Nanobody design against ribosomal protein bL21

The target was the bacterial large ribosomal subunit protein bL21: MSYAIIKTGGKQYRVRQGDRLRVEKLAGDVGAEISLDSVLALGGGADLKLGDGLGLVTAKILAHGRGRKIRIWKSKRRKGYEKRQGHRQSYTEIQITALPA

The starting nanobody, numbered sequentially along the chain, was: QVQLVESGGGLVQAGGSLRLSCVVSGSISSYLMMGWYRQAPGKQRELVAAILSSGTPGYVDSVKGRFTISKDNAKKTVYLQMNSLKPEDTADYFCNLDLGYYYDNSVWGQGTQVTVSS

The two are predicted to dock like this:
């Protein structure tokens, strides 16, 4: 089964044709087909290909949205405030339609 | 909980060699790929070499013939043998363990600095 490793929104994903995933917000209308050009690796065959010029991953935008409200963790007992949350995380849900040849 | 610890970085003259090690601690049931990335000052982190759990290696063009990735499953260790080092190879080198398909399903080490002087 062929797969690609892509980078978008500062994060890496291993994807195969048909995979559905949420990524950082992308431009485009729901239903549009887009190209993802930050392809780091291609695998699933005899070779593992890395580097630039591996081609494009094509995806269809399924939805745009915001994540659920994330609870803010505050703890005075730990004598610190650690904020590991986004109040609203914009995302785009995509479905991978094609990998590079 | 899985952790990665890199070692083997340092200062070396151009043309020299270094061997980086990445030790996996903790329990994993399966993984897909381990890789070495590097990040030079002012640049984005880039993949340099990777090895599948099957043992199949891959390299970017700039390091082919000079770098060799290998693993020792019994020691849970991945190695990067870097030969014929160039000043352009100067970077912080990071080990990565790719566990699956989901966002944030990889583990990163803390990095080990490689400096190649001319």
């Amino acid at each position: 089964m062929s797969y690609a490793i892509i980078k978008t929104g500062g994060k890496q994903y291993r994807v195969r044709q048909g995979d559905r995933l949420r990524v950082e917000k992308l431009a485009g209308d729901v239903g549009a087909e887009i190209s993802l050009d930050s392809v780091l690796a291609l695998g699933g065959g005899a070779d593992l290909k890395l580097g630039d010029g591996l081609g494009l991953v094509t995806a269809k935008i399924l939805a745009h949205g915001r994540g659920r409200k994330i609870r803010i963790w505050k703890s005075k007992r730990r004598k610190g405030y650690e904020k590991r949350q986004g109040h609203r995380q914009s995302y785009t849900e995509i479905q991978i339609t094609a990998l590079p040849a | 909980q899985v952790q990665l610890v890199e070692s083997g970085g340092g200062l070396v003259q151009a043309g020299g060699s270094l061997r980086l090690s990445c030790v996996v601690s903790g329990s994993i049931s399966s993984y897909l790929m381990m890789g070495w990335y590097r990040q030079a000052p002012g640049k984005q982190r880039e993949l340099v070499a990777a090895i599948l759990s099957s043992g199949t290696p891959g390299y970017v063009d700039s390091v082919k013939g000079r770098f060799t990735i290998s693993k020792d499953n019994a020691k849970k260790t991945v190695y990067l043998q870097m030969n014929s080092l160039k000043p352009e190879d100067t970077a912080d080198y990071f080990c990565n363990l790719d566990l699956g398909y989901y966002y944030d399903n990889s583990v990163w080490g803390q990095g080990t600095q490689v400096t190649v002087s001319s």

All structures and binding effects here were computed rather than measured, and they may be mistaken.

Step 1 made two replacements in the binder, M33V in CDR1 and D104W in CDR3. The starting design had no reliable placement on the target, so neither old residue had a known partner. Computed binding stayed about level, and the starting design remained the parent sequence. The placement was still uncertain, leaving no contacts to interpret.

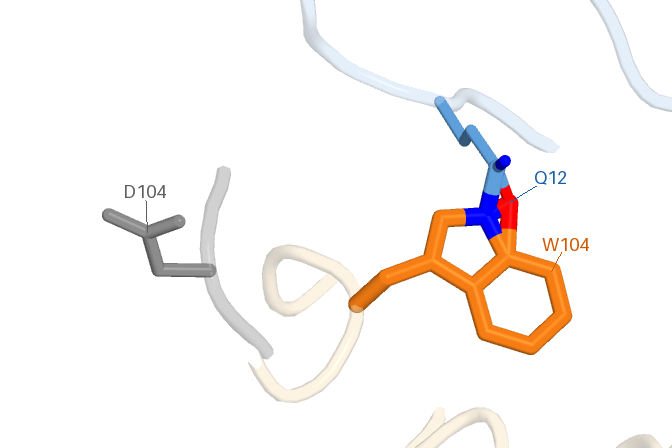
D104W is shown near target Q12, with the old side chain gray, the new one orange and target residues blue. Throughout, dashed lines are the polar contacts of just the one model drawn; the description keeps to bonds found in a majority of the models.

Step 2 paired L52F with Y59A, both at CDR2 positions with no established contacts. Computed binding went down, and the pair was dropped. One side chain had grown and the other had shrunk, but without a dependable model neither could be blamed.

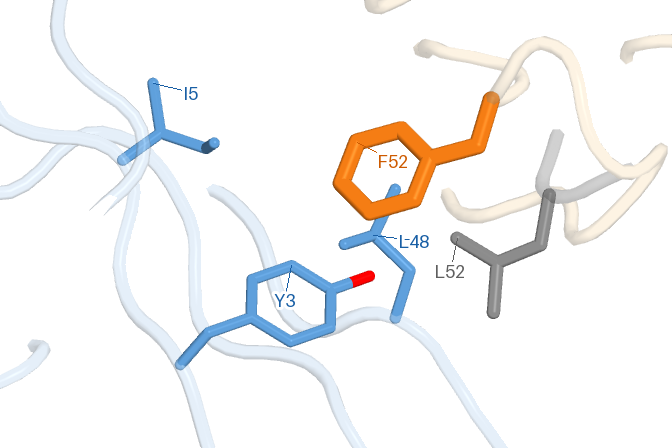
L52F is shown with target Y3, I5 and L48.

In step 3, G58T added a branched side chain to CDR2, where the glycine had no known partner. This lowered computed binding and was discarded. The binder still had no settled position. Glycine fits tight spaces and permits unusual backbone angles, and threonine may have removed either advantage.

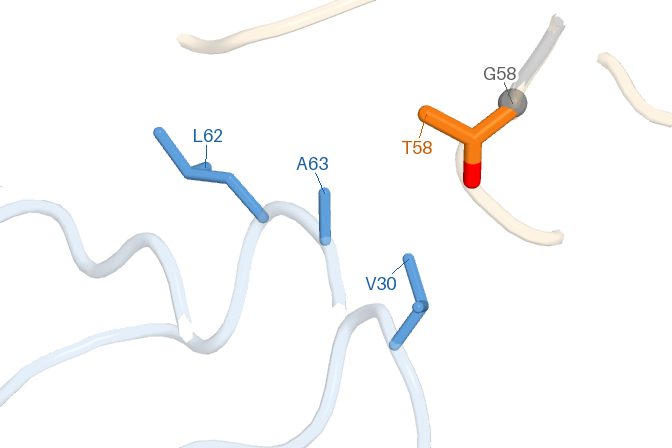
G58T is shown with target V30, L62 and A63.

Step 4 combined L32I in CDR1 with P57A in CDR2, again with no contacts assigned to the old residues. Computed binding went up, and both replacements entered the parent sequence. A credible complex now emerged, in which binder I32 rested against target Q12 and binder A57 formed a backbone-to-backbone hydrogen bond with target L48. Proline lacks the amide hydrogen that other residues can donate, so alanine may have enabled this pairing, although the two replacements were not tested separately.

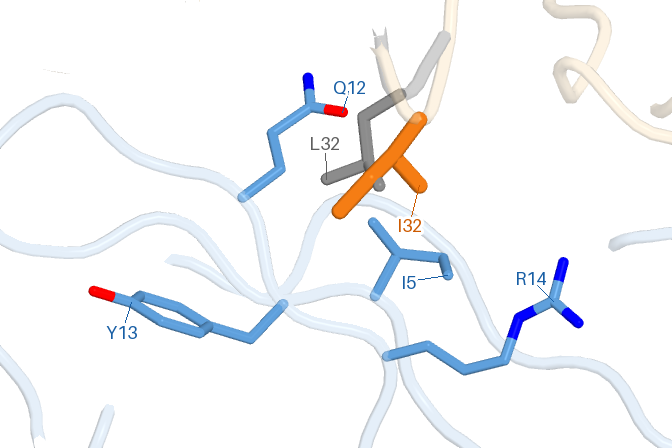
L32I is shown with target I5, Q12, Y13 and R14.

Step 5 introduced S54D in CDR2, where the serine only grazed target R14. Computed binding rose, and the aspartate was kept. It formed a salt bridge with R14. The likely reason for the gain was that a negative carboxylate complemented the positive arginine better than a neutral hydroxyl had.

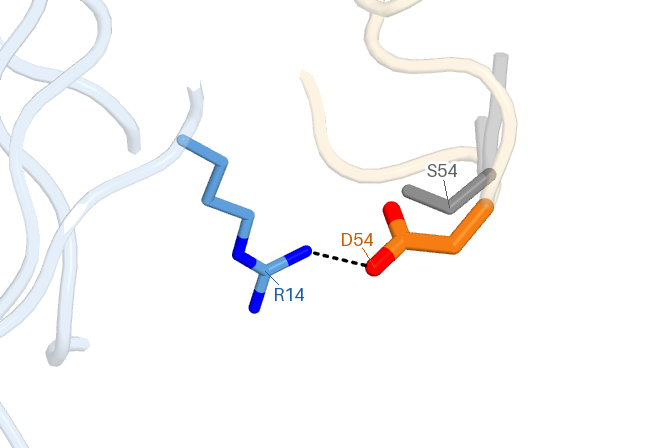
S54D is shown with target R14.

Step 6 tried L52F together with G58L. Binder L52 lay against target Y3, I5 and L48, while G58 lightly touched target L48 and L50. Computed binding went down sharply, and the parent sequence was retained. The variant could no longer be placed reliably. Both new side chains were hydrophobic, like this patch, so the trouble was plausibly excess bulk at one or both positions.

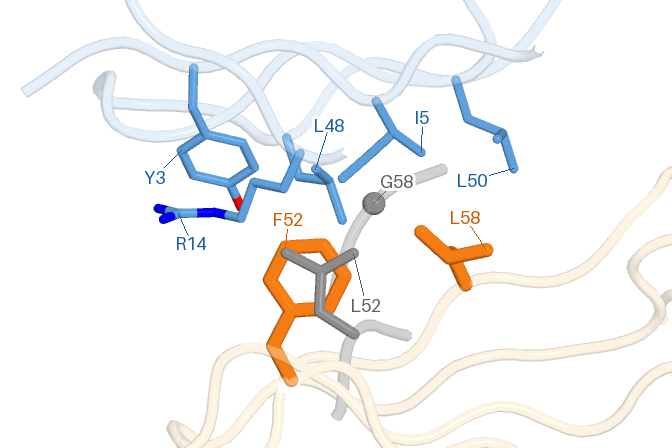
L52F and G58L are shown with target Y3, I5, R14, L48 and L50.

Step 7 was D98M in CDR3, replacing an aspartate that lay against target Q12 and hydrogen-bonded to it. Computed binding hardly moved, and methionine was not adopted. It contacted target I5, Q12 and Y13, and the binder shifted. Binder I32 left target Q12 and Y13 for R14, binder Y37 gained a hydrogen bond to Q12, and binder M33 lost target L40. The gains and losses seem to have cancelled.

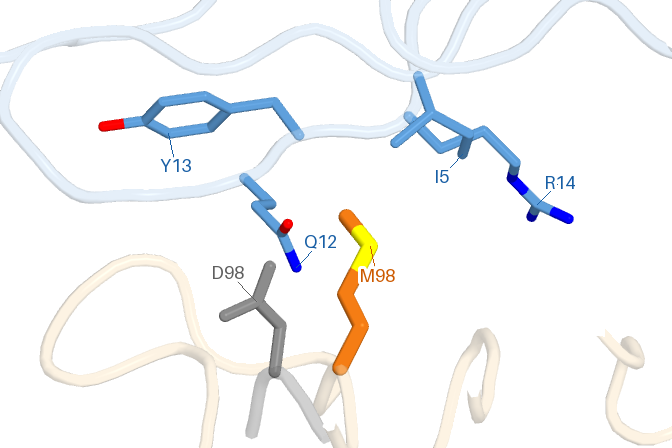
D98M is shown with target I5, Q12, Y13 and R14.

Step 8 made the replacements I32H, G58K, Y102W and Y103D. Binder I32 sat against target I5, Q12 and Y13, and G58 skimmed target L48 and L50. In CDR3, Y102 brushed target K11 and Y103 had no lasting contact. Computed binding fell steeply, and the set was rejected. No trustworthy complex remained. A polar histidine at a packing position and a long lysine in place of glycine were both plausible causes, but neither was isolated.

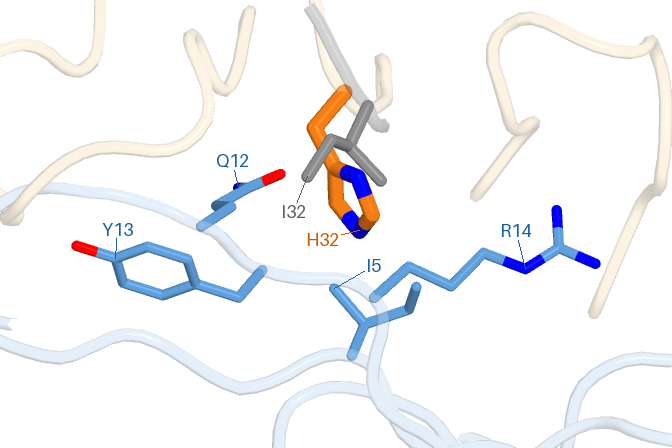
I32H is shown with target I5, Q12, Y13 and R14.

Step 9 tested Y103E alone, at a binder position with no steady partner. Computed binding was essentially unchanged, so the parent sequence kept its tyrosine. The glutamate found no partner either, which probably explains why the added charge mattered so little.

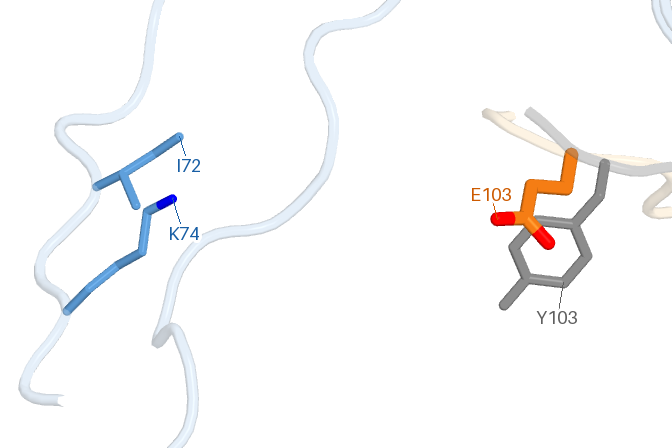
Y103E is shown with target I72 and K74.

Step 10 joined A57W to S106Y in CDR3. Binder A57 had its backbone hydrogen bond with target L48, and S106 hydrogen-bonded to target K7. Computed binding went down, and neither replacement was kept. W57 only grazed L48, Y106 only grazed target Q12, and the binder shifted, with the same contact changes at its I32, M33 and Y37 as in step 7. Since that shift had cost little before, the lost hydrogen bonds or the bulky rings were likelier causes.

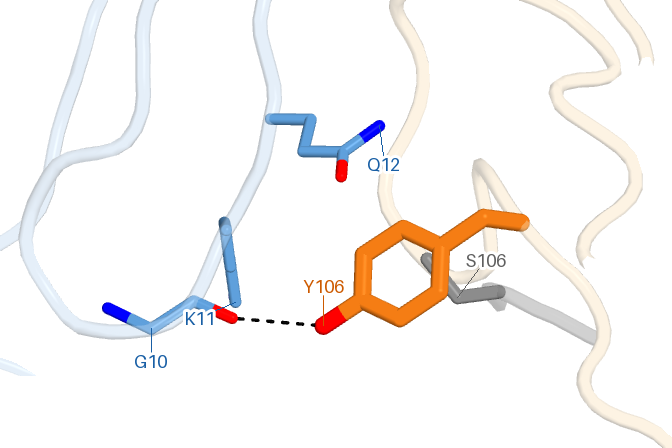
S106Y is shown with target G10, K11 and Q12.

Step 11 made G58R by itself, at the glycine lying just within reach of target L48 and L50. There was a large drop in computed binding, and the arginine was discarded. The model lost its defined placement. A change at position 58 was therefore enough to disrupt the predicted complex, perhaps because there was no room for the side chain.

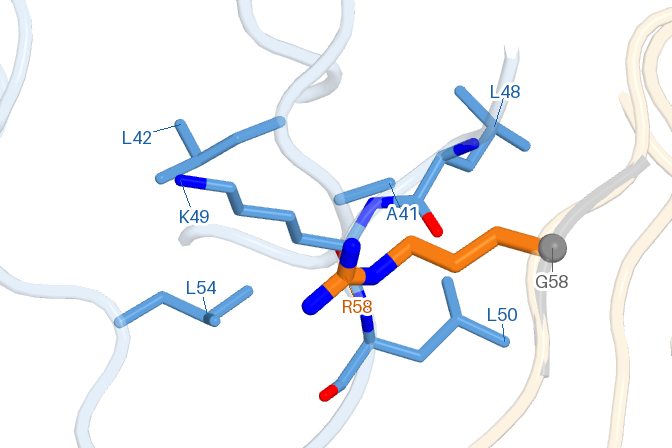
G58R is shown with target A41, L42, L48, K49, L50 and L54.

In step 12, L52M replaced the leucine nestled against target Y3, I5 and L48. Computed binding held steady, and the parent sequence stood. Methionine reached the same residues, suggesting that a flexible hydrophobic chain of similar size could stand in. Elsewhere, binder T56 gained contact with target D47, while binder I32 lost target Y13 and binder D54 lost its salt bridge to target R14.

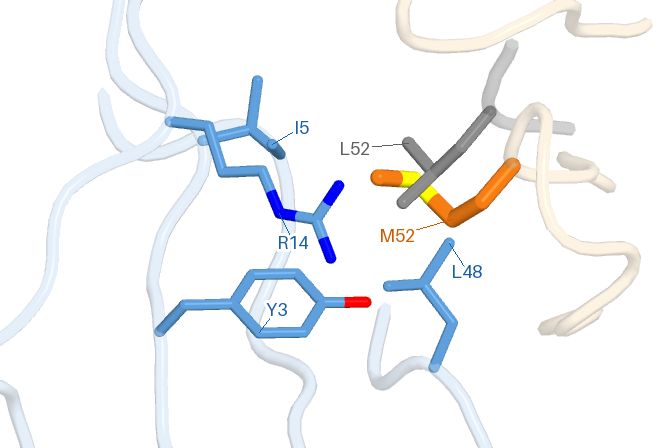
L52M is shown with target Y3, I5, R14 and L48.

Step 13 combined Y103W and D104P, at CDR3 positions that made no consistent contact. Computed binding remained about the same, and the pair was set aside. Neither new residue engaged the target, so this part of the loop appeared tolerant of substitution.

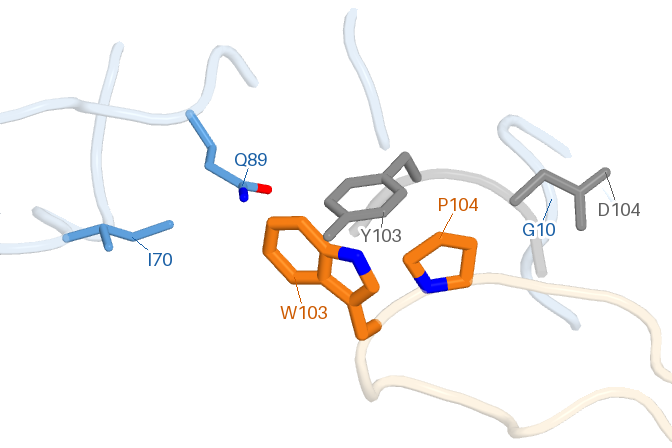
Y103W and D104P are shown with target G10, I70 and Q89.

Step 14 placed a negative charge, G58D, where the glycine lightly met target L48 and L50. Computed binding went down sharply, and glycine stayed. Once more the binder had no dependable position. Every variant that altered G58 had fared worse, whether the new residue was polar, hydrophobic, positive or negative. This pointed to a need for glycine's small size or backbone freedom.

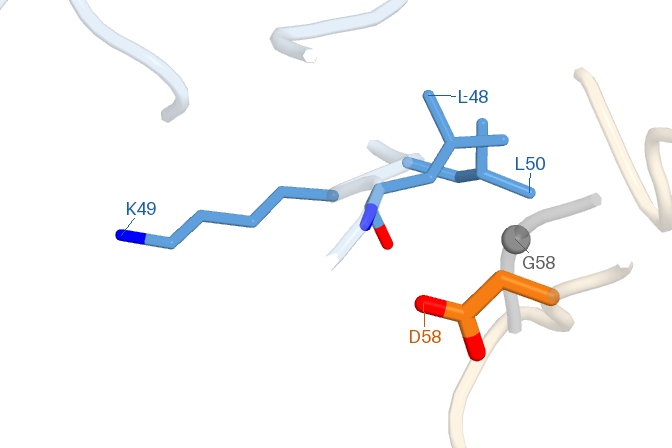
G58D is shown with target L48, K49 and L50.

Step 15 made T56V in CDR2 along with S106N. Binder T56 rested on target L48, and S106 had its hydrogen bond to target K7. Computed binding went up, and both replacements joined the parent sequence. V56 lay against target D47, while N106 only brushed K7. Valine has threonine's shape without the hydroxyl and may have packed more favorably, but the contacts did not clearly explain the gain or assign it to either replacement.

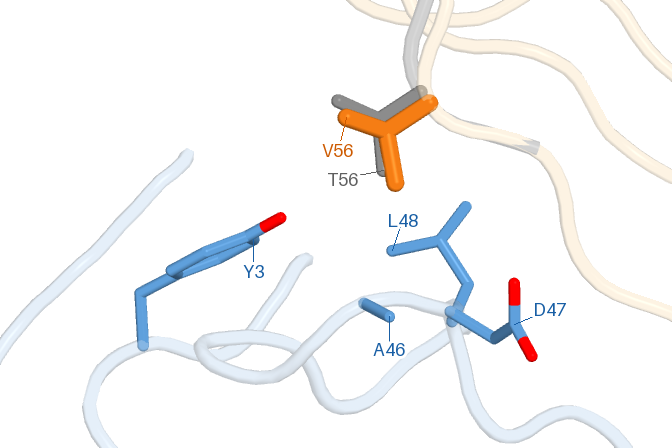
T56V is shown with target Y3, A46, D47 and L48.

Step 16 shortened the leucine in contact with target Y3, I5 and L48 through L52A. Computed binding declined, and the replacement was not kept. Alanine scarcely reached Y3 and L48, and the binder shifted. Binder I32 traded target I5, Q12 and Y13 for R14, binder Y37 hydrogen-bonded to Q12, and binder D104 met target K11. In this sequence, the new contacts apparently did not make up for the lost hydrophobic packing.

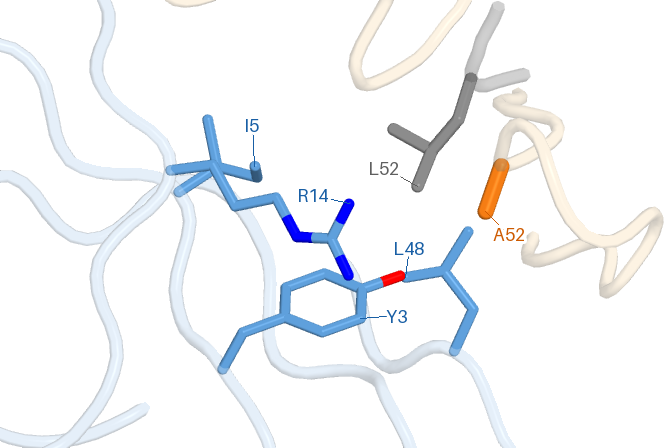
L52A is shown with target Y3, I5, R14 and L48.

Step 17 was S53E, at a CDR2 serine with no regular partner on the target. It made little difference to computed binding and was not retained. The glutamate also stayed clear of the target, so its charge presumably had little to act on.

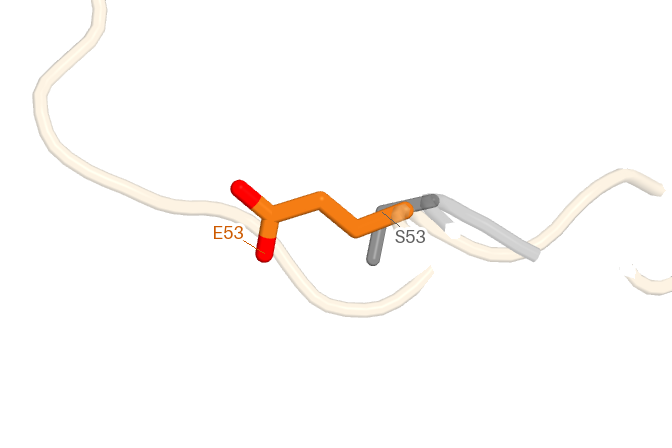
S53E is shown with no target residue close enough to draw.

Step 18 brought together L52A, S53E, D98S and Y103R. Binder L52 lay against target Y3, I5 and L48, while D98 now had a salt bridge with target K7 and touched Q12. Binder S53 and Y103 had no steady contacts. Computed binding went up sharply, and this variant became the parent sequence. S98 hydrogen-bonded to target Q12, R103 grazed target K11 and I70, A52 had only faint contact with Y3 and L48, and E53 remained free.

Elsewhere, binder N96 gained a hydrogen bond to target Q12, and the backbone of binder Y102 gained one to target K11. Binder I32 moved from target Q12 and Y13 to R14, and binder M33 lost target L40. Alone, L52A had lowered computed binding and S53E had left it level, so the gain probably involved the CDR3 replacements or the combination. A small serine may have let the loop settle around Q12, but no variant isolated that effect.

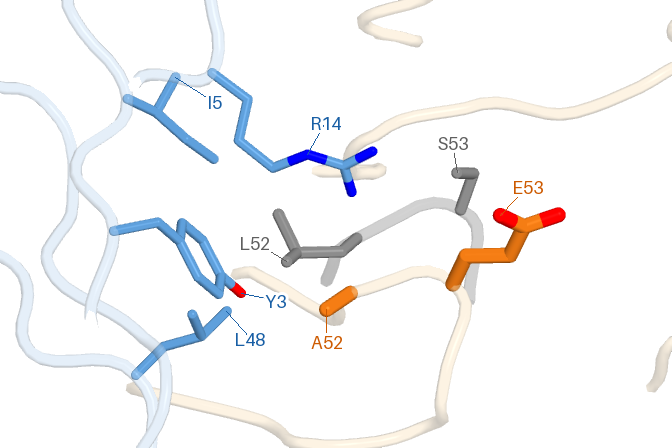
L52A and S53E are shown with target Y3, I5, R14 and L48.

The design from step 18 was the best overall, with computed binding far above the start and a confidently modelled interface. It carried L32I, L52A, S53E, S54D, T56V, P57A, D98S, Y103R and S106N.

Its sequence was: QVQLVESGGGLVQAGGSLRLSCVVSGSISSYIMMGWYRQAPGKQRELVAAIAEDGVAGYVDSVKGRFTISKDNAKKTVYLQMNSLKPEDTADYFCNLSLGYYRDNNVWGQGTQVTVSS

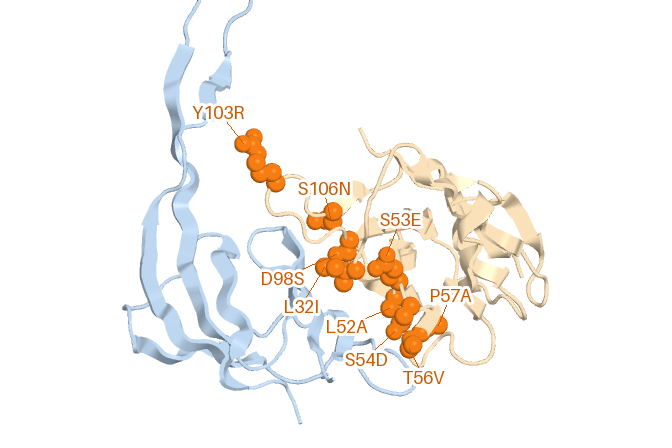
The whole final complex is shown with the target pale blue, the binder pale orange and the side chains that differ from the start as orange spheres.

For this target, the predictions favored hydrophobic packing alongside a network of hydrogen bonds. Binder I32 and M33 covered target I5, with I32 also reaching R14, and binder L47, A50 and V60 gathered around target L50. Binder V56 met target D47, and A57 paired with the backbone of target L48. In CDR3, compact polar side chains suited target G10 to Q12: binder N96 and S98 hydrogen-bonded to Q12, N105 to its backbone and N106 to the backbone of G10, while the backbone of binder Y102 bonded to K11. Aspartate at binder position 54 was favored when introduced, although its salt bridge with target R14 was not among the final model's contacts.

Above all, the predictions favored keeping glycine at binder position 58. They also argued against large aromatic residues at 52, 57 and 106, though these were only tried alongside other replacements. Position 52 accepted leucine or methionine, whereas alanine did well only in combination, a reminder that a replacement's predicted effect can depend on the rest of the sequence. Positions 53, 103 and 104 tolerated varied side chains and showed no clear preference of their own.